A phenylalanine on a loop was the landmark of this site, with successive turns of a binder helix resting against it. It belonged to the target, a nucleoside-diphosphate sugar epimerase from Chloroflexota, and the binder was an 82-residue helical miniprotein. The structures and outcomes described here are model predictions, plausible but untested by experiment.

Target sequence: MRVLVIGGSGYVGKLVLPTLAQRHRLRIFDVQPPADPDWEHIGGSVDDVDALLRAAEGMEAVLYMAMGAKDFSTSAGLTTNFDVNVKGVYLALYAAHQRGITHAVYTSSMSVYADLEQRYFPDEEITPDASDLYGLTKRCGEEVCRAATRAWGMSVNALRLCFPTADDEWRATTRHATPTLATAADDVARALLAALDYCAGYQAFMISGDYQGKFMNMAKAKRLLGWEPLARPAQ

Starting binder: MSTKKERKEKIKEAFELFDELHDVFGDELEDSPYFLKFDYKVNKLRSTFHQNIGMSDEQMDKELDELIEELEKVIEERKKEQ

In silico complex, binder last:
Amino acid sequence: MRVLVIGGSGYVGKLVLPTLAQRHRLRIFDVQPPADPDWEHIGGSVDDVDALLRAAEGMEAVLYMAMGAKDFSTSAGLTTNFDVNVKGVYLALYAAHQRGITHAVYTSSMSVYADLEQRYFPDEEITPDASDLYGLTKRCGEEVCRAATRAWGMSVNALRLCFPTADDEWRATTRHATPTLATAADDVARALLAALDYCAGYQAFMISGDYQGKFMNMAKAKRLLGWEPLARPAQ
Amino acid sequence: MSTKKERKEKIKEAFELFDELHDVFGDELEDSPYFLKFDYKVNKLRSTFHQNIGMSDEQMDKELDELIEELEKVIEERKKEQ
Repeated sequence: MRVLVIGGSGYVGKLVLPTLAQRHRLRIFDVQPPADPDWEHIGGSVDDVDALLRAAEGMEAVLYMAMGAKDFSTSAGLTTNFDVNVKGVYLALYAAHQRGITHAVYTSSMSVYADLEQRYFPDEEITPDASDLYGLTKRCGEEVCRAATRAWGMSVNALRLCFPTADDEWRATTRHATPTLATAADDVARALLAALDYCAGYQAFMISGDYQGKFMNMAKAKRLLGWEPLARPAQ
Repeated sequence: MSTKKERKEKIKEAFELFDELHDVFGDELEDSPYFLKFDYKVNKLRSTFHQNIGMSDEQMDKELDELIEELEKVIEERKKEQ
């Protein structure tokens, strides 16, 4: 497919987009150029609707990976996080709809839930409850995706990712053969590929390296996406 | 306030201590109150460092120092029980 990637020049994009590019033709919409110069790049900000409309021309699906600023302590950082993590999602899906695109994948986060370190998640039906800024903006982004399905019939898969980690770093830090919340980059890329092929209205999926099921039950991803984490500690 | 290089070194130290926590608890770690807590904390700080989201440098330095200190204390207490 021809996939419009919103964002993707950051850490997670560098880890997963090479794998996606083997199966899809990527157009990267980001203020920064992608790491691989062979990928088509349209420079722009997600608050520019006209740029988003141009970027969506001829594309078949959207992958929204953009994230806002690091520092929430400034007025600019606070504003940027809502602009990118909430408004930008809406504007990108709107532009996609205006160009006849009917499928999107949204990089959400397990941070939509408060107190992850104290809980077990039996399925995706537990209501997101985070009140910190990052988690709240991801909750809002999921609601924008849900609204796009209801208003426009767009199929959208929200992937609640959990600590995407470079494959070599994942293996270096999980060698005690114990479960972890961290998710190896190849497992994240495989989830994104599966989500690009699955069209059934709005769906949310928990996507984690928790291969033993100690933190969450990812049975929905296995049943609907044919996905489960494959990374294992070396010992 | 740490430099970026010093912060990266503290993250590596936290993971080494978490690795040692696994050694001193063995199979009992998964049933302890520490497993989810420390797995979450080390991964959150590593993710924040790499993705540059959700935390100022000053806050990250404080949380790294607190995490390292807490890991050291729990490991010491467990070794005394052994």

The binder's third helix ran across that residue, the target's Phe163. Its first helix lay by the target's Thr173, Arg175 and Thr178, and the loop after its third helix reached the target's Met67 and Lys70. Each step made substitutions in the binder and was compared with the parent, the best design up to that point.

The first step, aspartate 19 to phenylalanine, left predicted affinity about the same. A salt bridge from the first helix to the target's Arg175 gave way to ring packing against Arg175 and Thr173, apparently an even trade. The parent was kept.

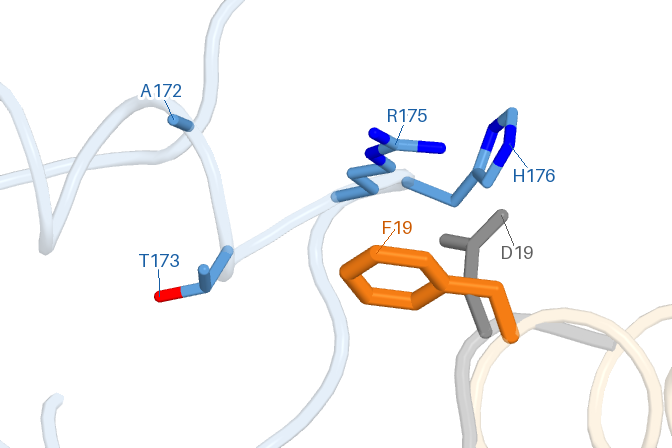
Aspartate 19 to phenylalanine near Thr173 and Arg175, with the old side chain gray, the new one orange and target residues blue. Here and below, any dashes link polar atoms that lie close in one sampled model; a bond that most other predictions lack is treated as absent in the text.

Phenylalanine 15 to arginine was predicted to diminish binding sharply and was dropped. The arginine still lay against the target's Thr173 and added a hydrogen bond to its backbone, but the binder's Arg46 switched its own hydrogen bond from Thr173 to the target's Thr165. A flexible, charged chain was probably a poor replacement for the ring.

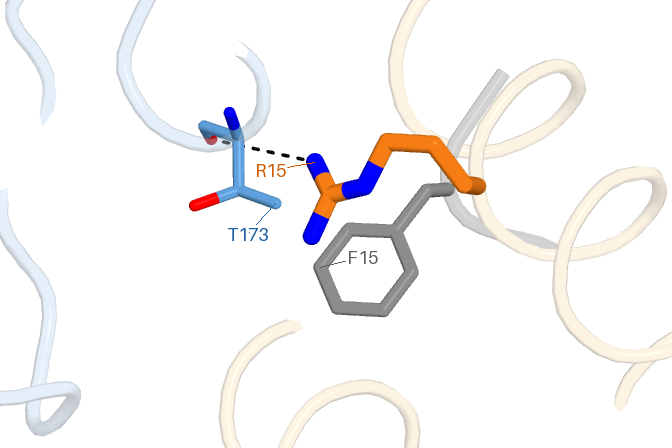
Phenylalanine 15 to arginine beside the target's Thr173.

Arginine 46 to histidine with histidine 50 to methionine, both on the third helix, gave a large decrease in predicted affinity. His46 kept a hydrogen bond to the target's Glu169 but lost the salt bridge and the bond to Thr173. Met50 still touched the target's Tyr11 but no longer bonded to Glu169. The acid may have been left short of partners, though neither substitution could be blamed alone. Both were discarded.

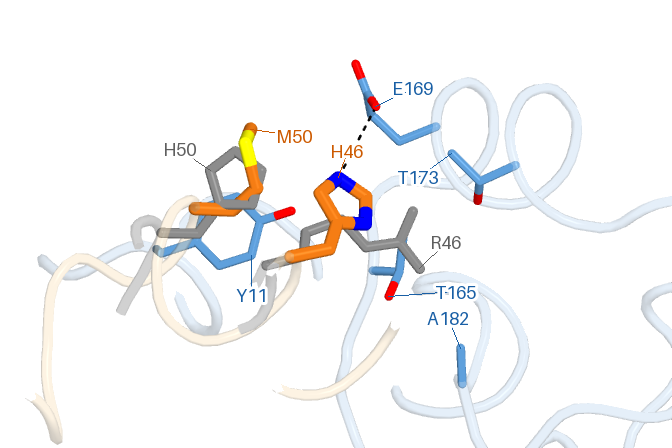
Arginine 46 to histidine and histidine 50 to methionine, with the target's Tyr11, Glu169 and Thr173.

Phenylalanine 35 to glycine together with tyrosine 40 to phenylalanine was predicted to be tolerated, without displacing the parent. Glycine gave up the ring's contacts with the target's Pro179 and Phe215, while the binder's Leu36 moved onto Pro179, perhaps compensating. Phe40 stayed against the target's Leu116, Glu117 and Phe163, losing only Leu181, so the tyrosine hydroxyl looked dispensable.

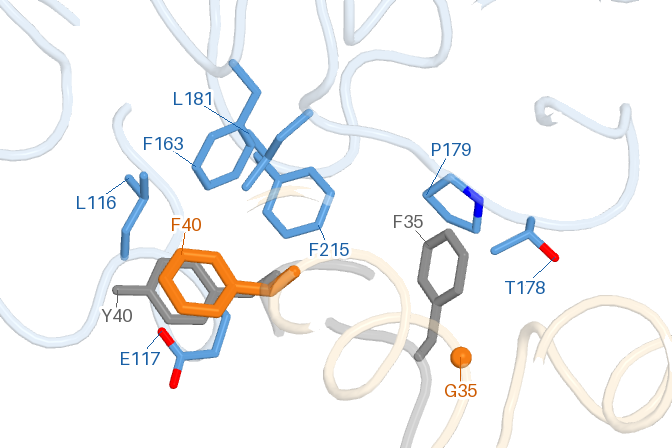
Phenylalanine 35 to glycine and tyrosine 40 to phenylalanine, with the target's Leu116, Phe163, Pro179 and Phe215.

With tyrosine 40 to glutamate, the design was expected to be a far weaker binder, and it was rejected. The tyrosine had nestled among the target's Leu116, Glu117, Phe163 and Leu181, whereas the variant could not be placed reliably at all. A carboxylate was presumably ill suited to a largely hydrophobic patch that already had an acid beside it.

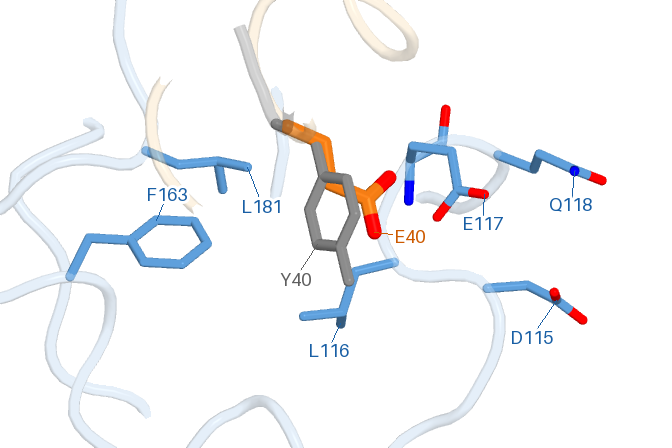
Tyrosine 40 to glutamate, laid onto the parent's pose, near the target's Leu116, Glu117, Phe163 and Leu181.

Methionine 55 to leucine, in the binder's loop, made little difference to predicted binding and was not adopted. The main-chain hydrogen bond from this position to the target's Lys70 disappeared, as did the bond from the binder's Asn52 to that lysine. Neither seemed essential.

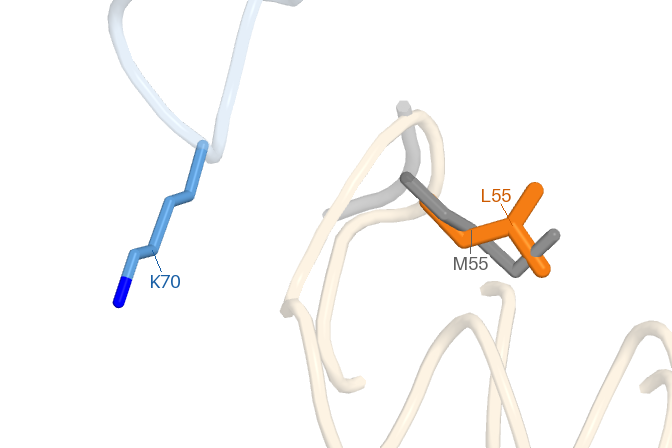
Methionine 55 to leucine near the target's Lys70.

Methionine 55 to glutamate was likewise predicted to be neutral, so the methionine stayed. The same bonds were lost, and the new acid formed no lasting salt bridge with the target's Lys70. An opposite charge nearby was evidently not enough to make a pair.

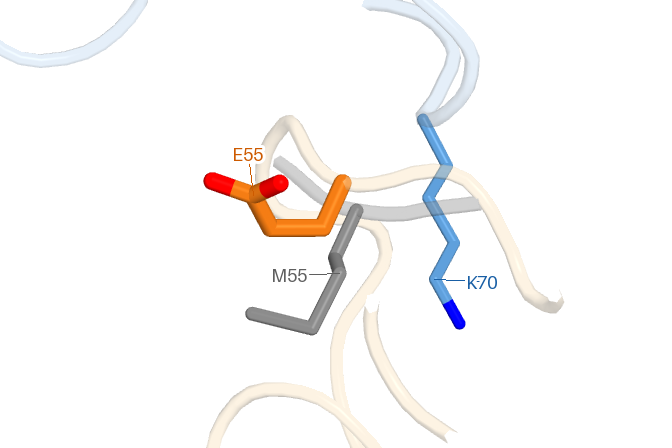
Methionine 55 to glutamate near the target's Lys70.

Tyrosine 40 to phenylalanine, this time with asparagine 52 to tryptophan, was predicted to be damaging and was set aside. Phe40 retained all the tyrosine's contacts. Trp52 leaned on the target's Lys70 without hydrogen bonding to it, and the binder's Asp57 lost its salt bridge to that lysine. Since Phe40 had been tolerated in another pairing, the bulky indole was the likelier cause, though it was never tested alone.

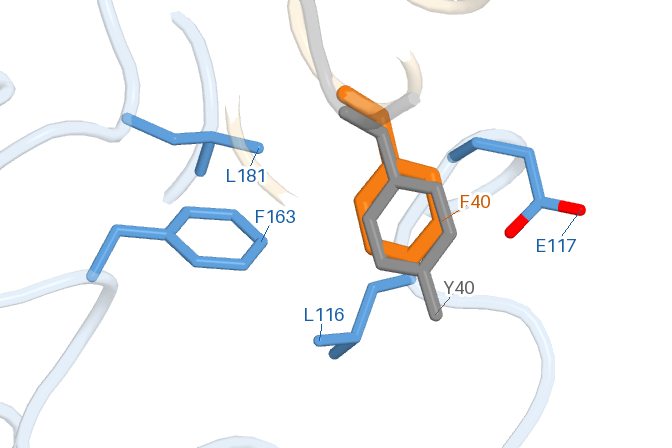
Tyrosine 40 to phenylalanine among the target's Leu116, Glu117, Phe163 and Leu181.

For phenylalanine 15 to methionine, predicted affinity decreased, and the parent stood. Methionine only grazed the target's Thr173, and the binder's Arg46 again swapped that threonine for Thr165. Hydrophobicity alone seemed insufficient: the flat ring may both have covered Thr173 and held the arginine in position.

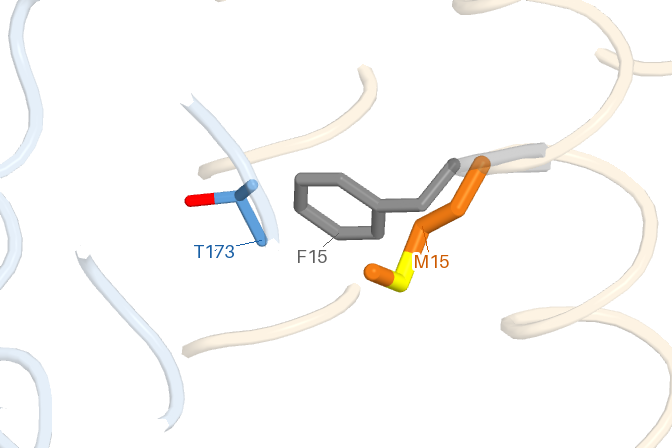
Methionine in place of phenylalanine 15, beside the target's Thr173.

Aspartate 23 to alanine had no appreciable effect on predicted binding and was not retained. Neither side chain made a persistent contact with the target from this part of the first helix, so there was little to lose or gain.

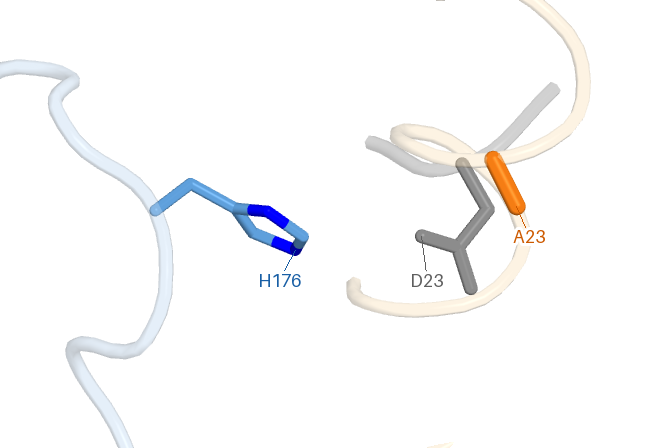
Aspartate 23 to alanine near the target's His176.

Asparagine 43 to histidine with isoleucine 53 to aspartate was predicted to diminish binding greatly, and the pair was abandoned. His43 stayed on the target's Phe163 while adding contact with Ala182 and a hydrogen bond to Thr180. In the loop, Asp53 kept the target's Tyr134 but lost Met67, and neighboring contacts rearranged. Putting a charge in a hydrophobic spot may have been costly, but crowding by the histidine could not be excluded.

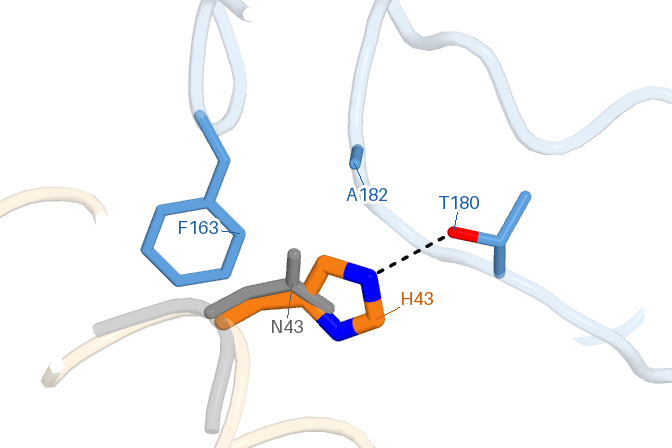
Asparagine 43 to histidine, with the target's Phe163, Thr180 and Ala182.

Phenylalanine 15 to isoleucine plus serine 47 to arginine gave what was expected to be a weaker binder, which went no further. Ile15 still touched the target's Thr173, and Arg47 stayed against Phe163 while reaching a hydrogen bond to Ser111. The binder's Arg46, however, lost its bond to Thr173, as with the other replacements of Phe15. That pattern pointed to the missing ring without clearing Arg47.

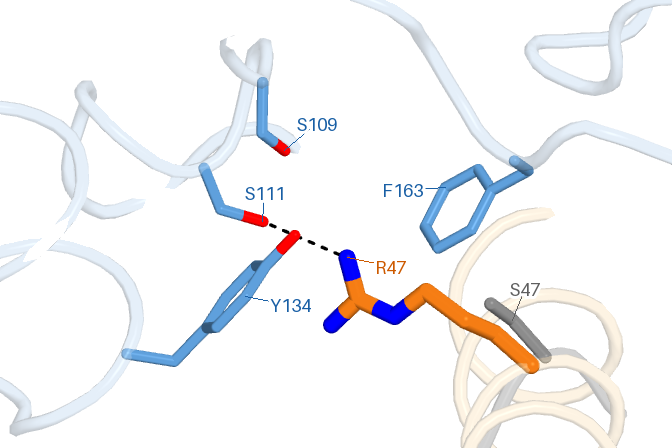
Serine 47 to arginine, with the target's Ser111, Tyr134 and Phe163.

Glutamine 51 to serine was predicted to boost binding, and this design became the parent. At the end of the third helix, glutamine had pressed against the target's Tyr11 and Val12, while serine merely brushed Tyr11. Farther away, the binder's Asp31 gained a salt bridge to the target's Lys214, and its Leu36 reached Leu181. The local contacts did not explain the gain, but a smaller residue may have let the helix settle better.

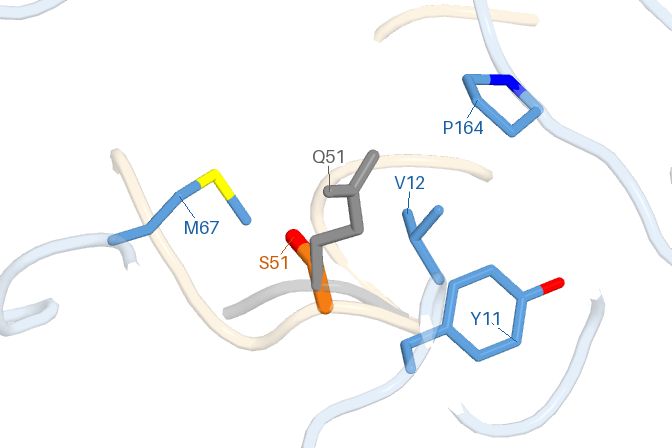
Glutamine 51 to serine beside the target's Tyr11 and Val12.

Aspartate 23 to proline with asparagine 43 to phenylalanine was predicted to be severely damaging, and neither was kept. The variant had no dependable placement on the target. Proline could have disrupted the first helix, or a large ring could have collided with the target's Phe163, where the asparagine had fitted.

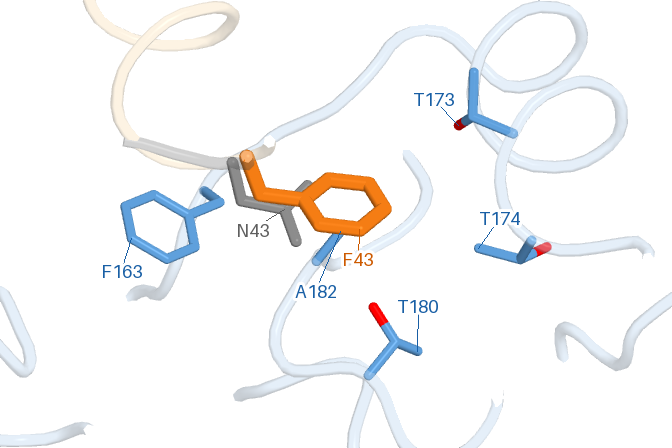
Asparagine 43 to phenylalanine, with the target's Phe163, Thr180 and Ala182.

With isoleucine 53 to tyrosine, predicted affinity increased, and the substitution was carried forward. In the parent, this loop isoleucine touched only the target's Met67. The tyrosine lay against Met67, Gly68, Ala69, Phe72 and Tyr134 and hydrogen bonded to Asn81 and Asn85, all on the target. It appeared to fill a pocket with largely nonpolar walls and a polar end, a natural match for a ring tipped with a hydroxyl.

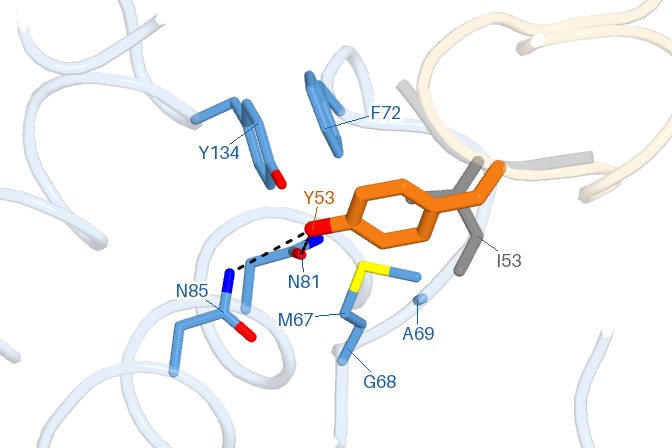
Isoleucine 53 to tyrosine among the target's Met67, Phe72, Asn81, Asn85 and Tyr134.

Leucine 36 to asparagine was predicted to be tolerated but no better, so the leucine remained. Asparagine kept contact with the target's Glu117 and Phe215 and bonded to the Glu117 backbone, which perhaps offset the packing lost against Gln118 and Leu181.

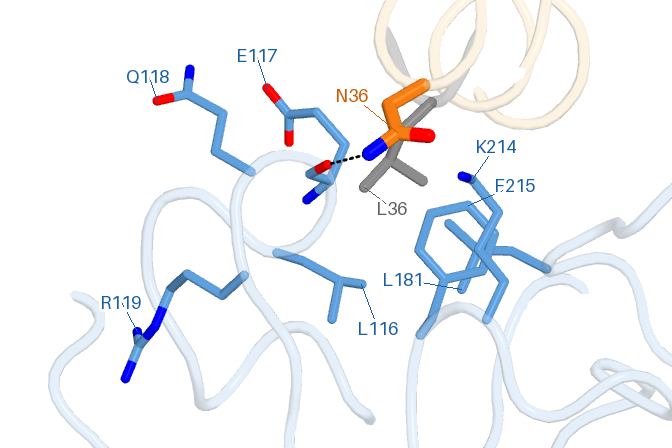
Leucine 36 to asparagine, with the target's Glu117, Gln118, Leu181 and Phe215.

Glutamate 30 to isoleucine with phenylalanine 35 to leucine was predicted to be advantageous, and both entered the parent. Position 30, in the second helix, exchanged contact with the target's Pro179 for a hydrogen bond from its own backbone to Lys214. Leu35 held on to the target's Pro179 and Phe215 but left Thr178. The new bond needed no particular side chain, so the benefit may have come from a subtle repositioning, and it could not be assigned to either substitution.

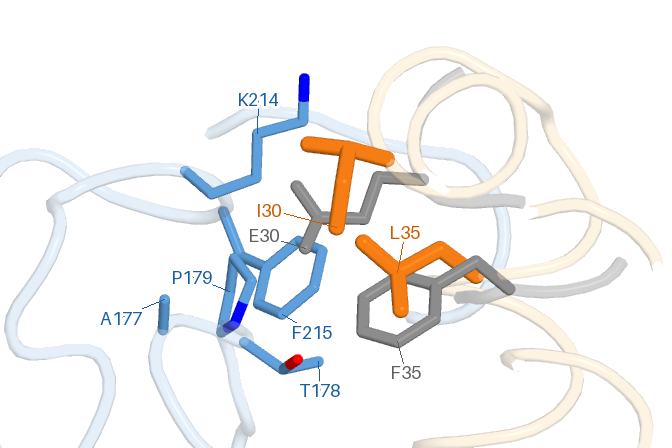
Glutamate 30 to isoleucine and phenylalanine 35 to leucine, with the target's Pro179, Lys214 and Phe215.

Serine 47 to asparagine left predicted affinity essentially unchanged, and the serine was retained. Asparagine stayed on the target's Phe163 and added a hydrogen bond to the Pro164 backbone, but the binder's Arg46 lost its salt bridge to Glu169. The effects may have cancelled.

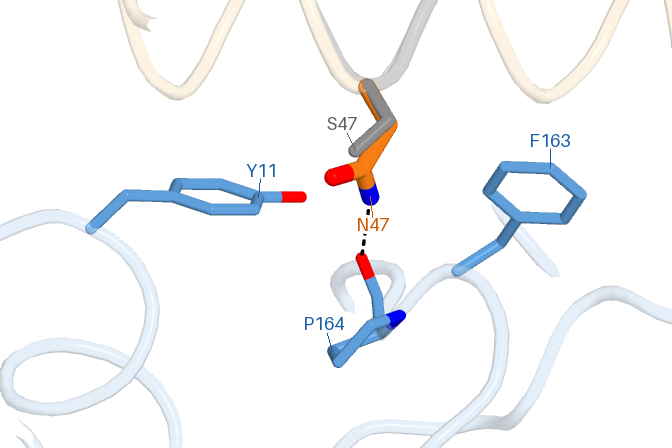
Serine 47 to asparagine near the target's Phe163 and Pro164.

The best design therefore carried glutamine 51 to serine, isoleucine 53 to tyrosine, glutamate 30 to isoleucine and phenylalanine 35 to leucine. It was expected to be a much stronger binder than the starting design, and its interface was modelled with confidence.

Final binder: MSTKKERKEKIKEAFELFDELHDVFGDELIDSPYLLKFDYKVNKLRSTFHSNYGMSDEQMDKELDELIEELEKVIEERKKEQ

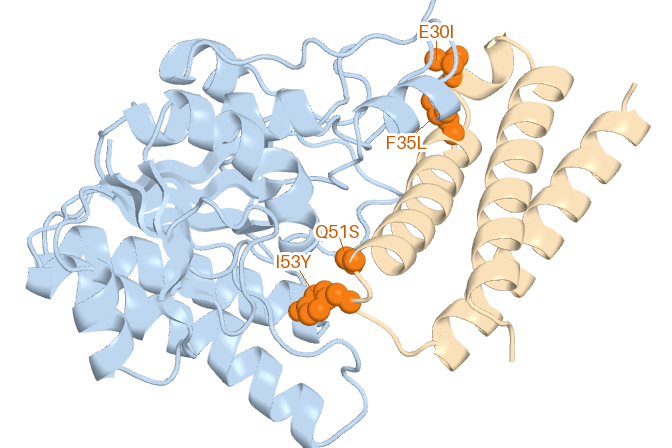
The final complex, with the target pale blue, the binder pale orange and the side chains that differ from the start as orange spheres.

Overall, the predictions favored an aromatic ring at binder position 40 against the target's Leu116 and Phe163, phenylalanine at 15 over its Thr173, and tyrosine at 53 reaching its Asn81 and Asn85. They supported keeping the binder's Arg46 and His50 as partners for the target's Glu169, with compact polar residues at 43 and 47 against Phe163 and a small serine at 51. Isoleucine at 30 and leucine at 35 were favored as a pair, while positions 19, 36 and 55 accepted quite different side chains. The binder's Asp39 bonded to the target's Thr180 and Leu181 but was never varied.

The clearest things to avoid were an acid at 40 and the loss of the ring at 15. An acid at 53, bulk at 43 or 52, arginine at 47 and proline at 23 were also suspect, though each was seen only alongside another substitution. Extra hydrogen bonds alone did not ensure better predicted binding, which seemed to depend more on side chains that fitted without disturbing their neighbors.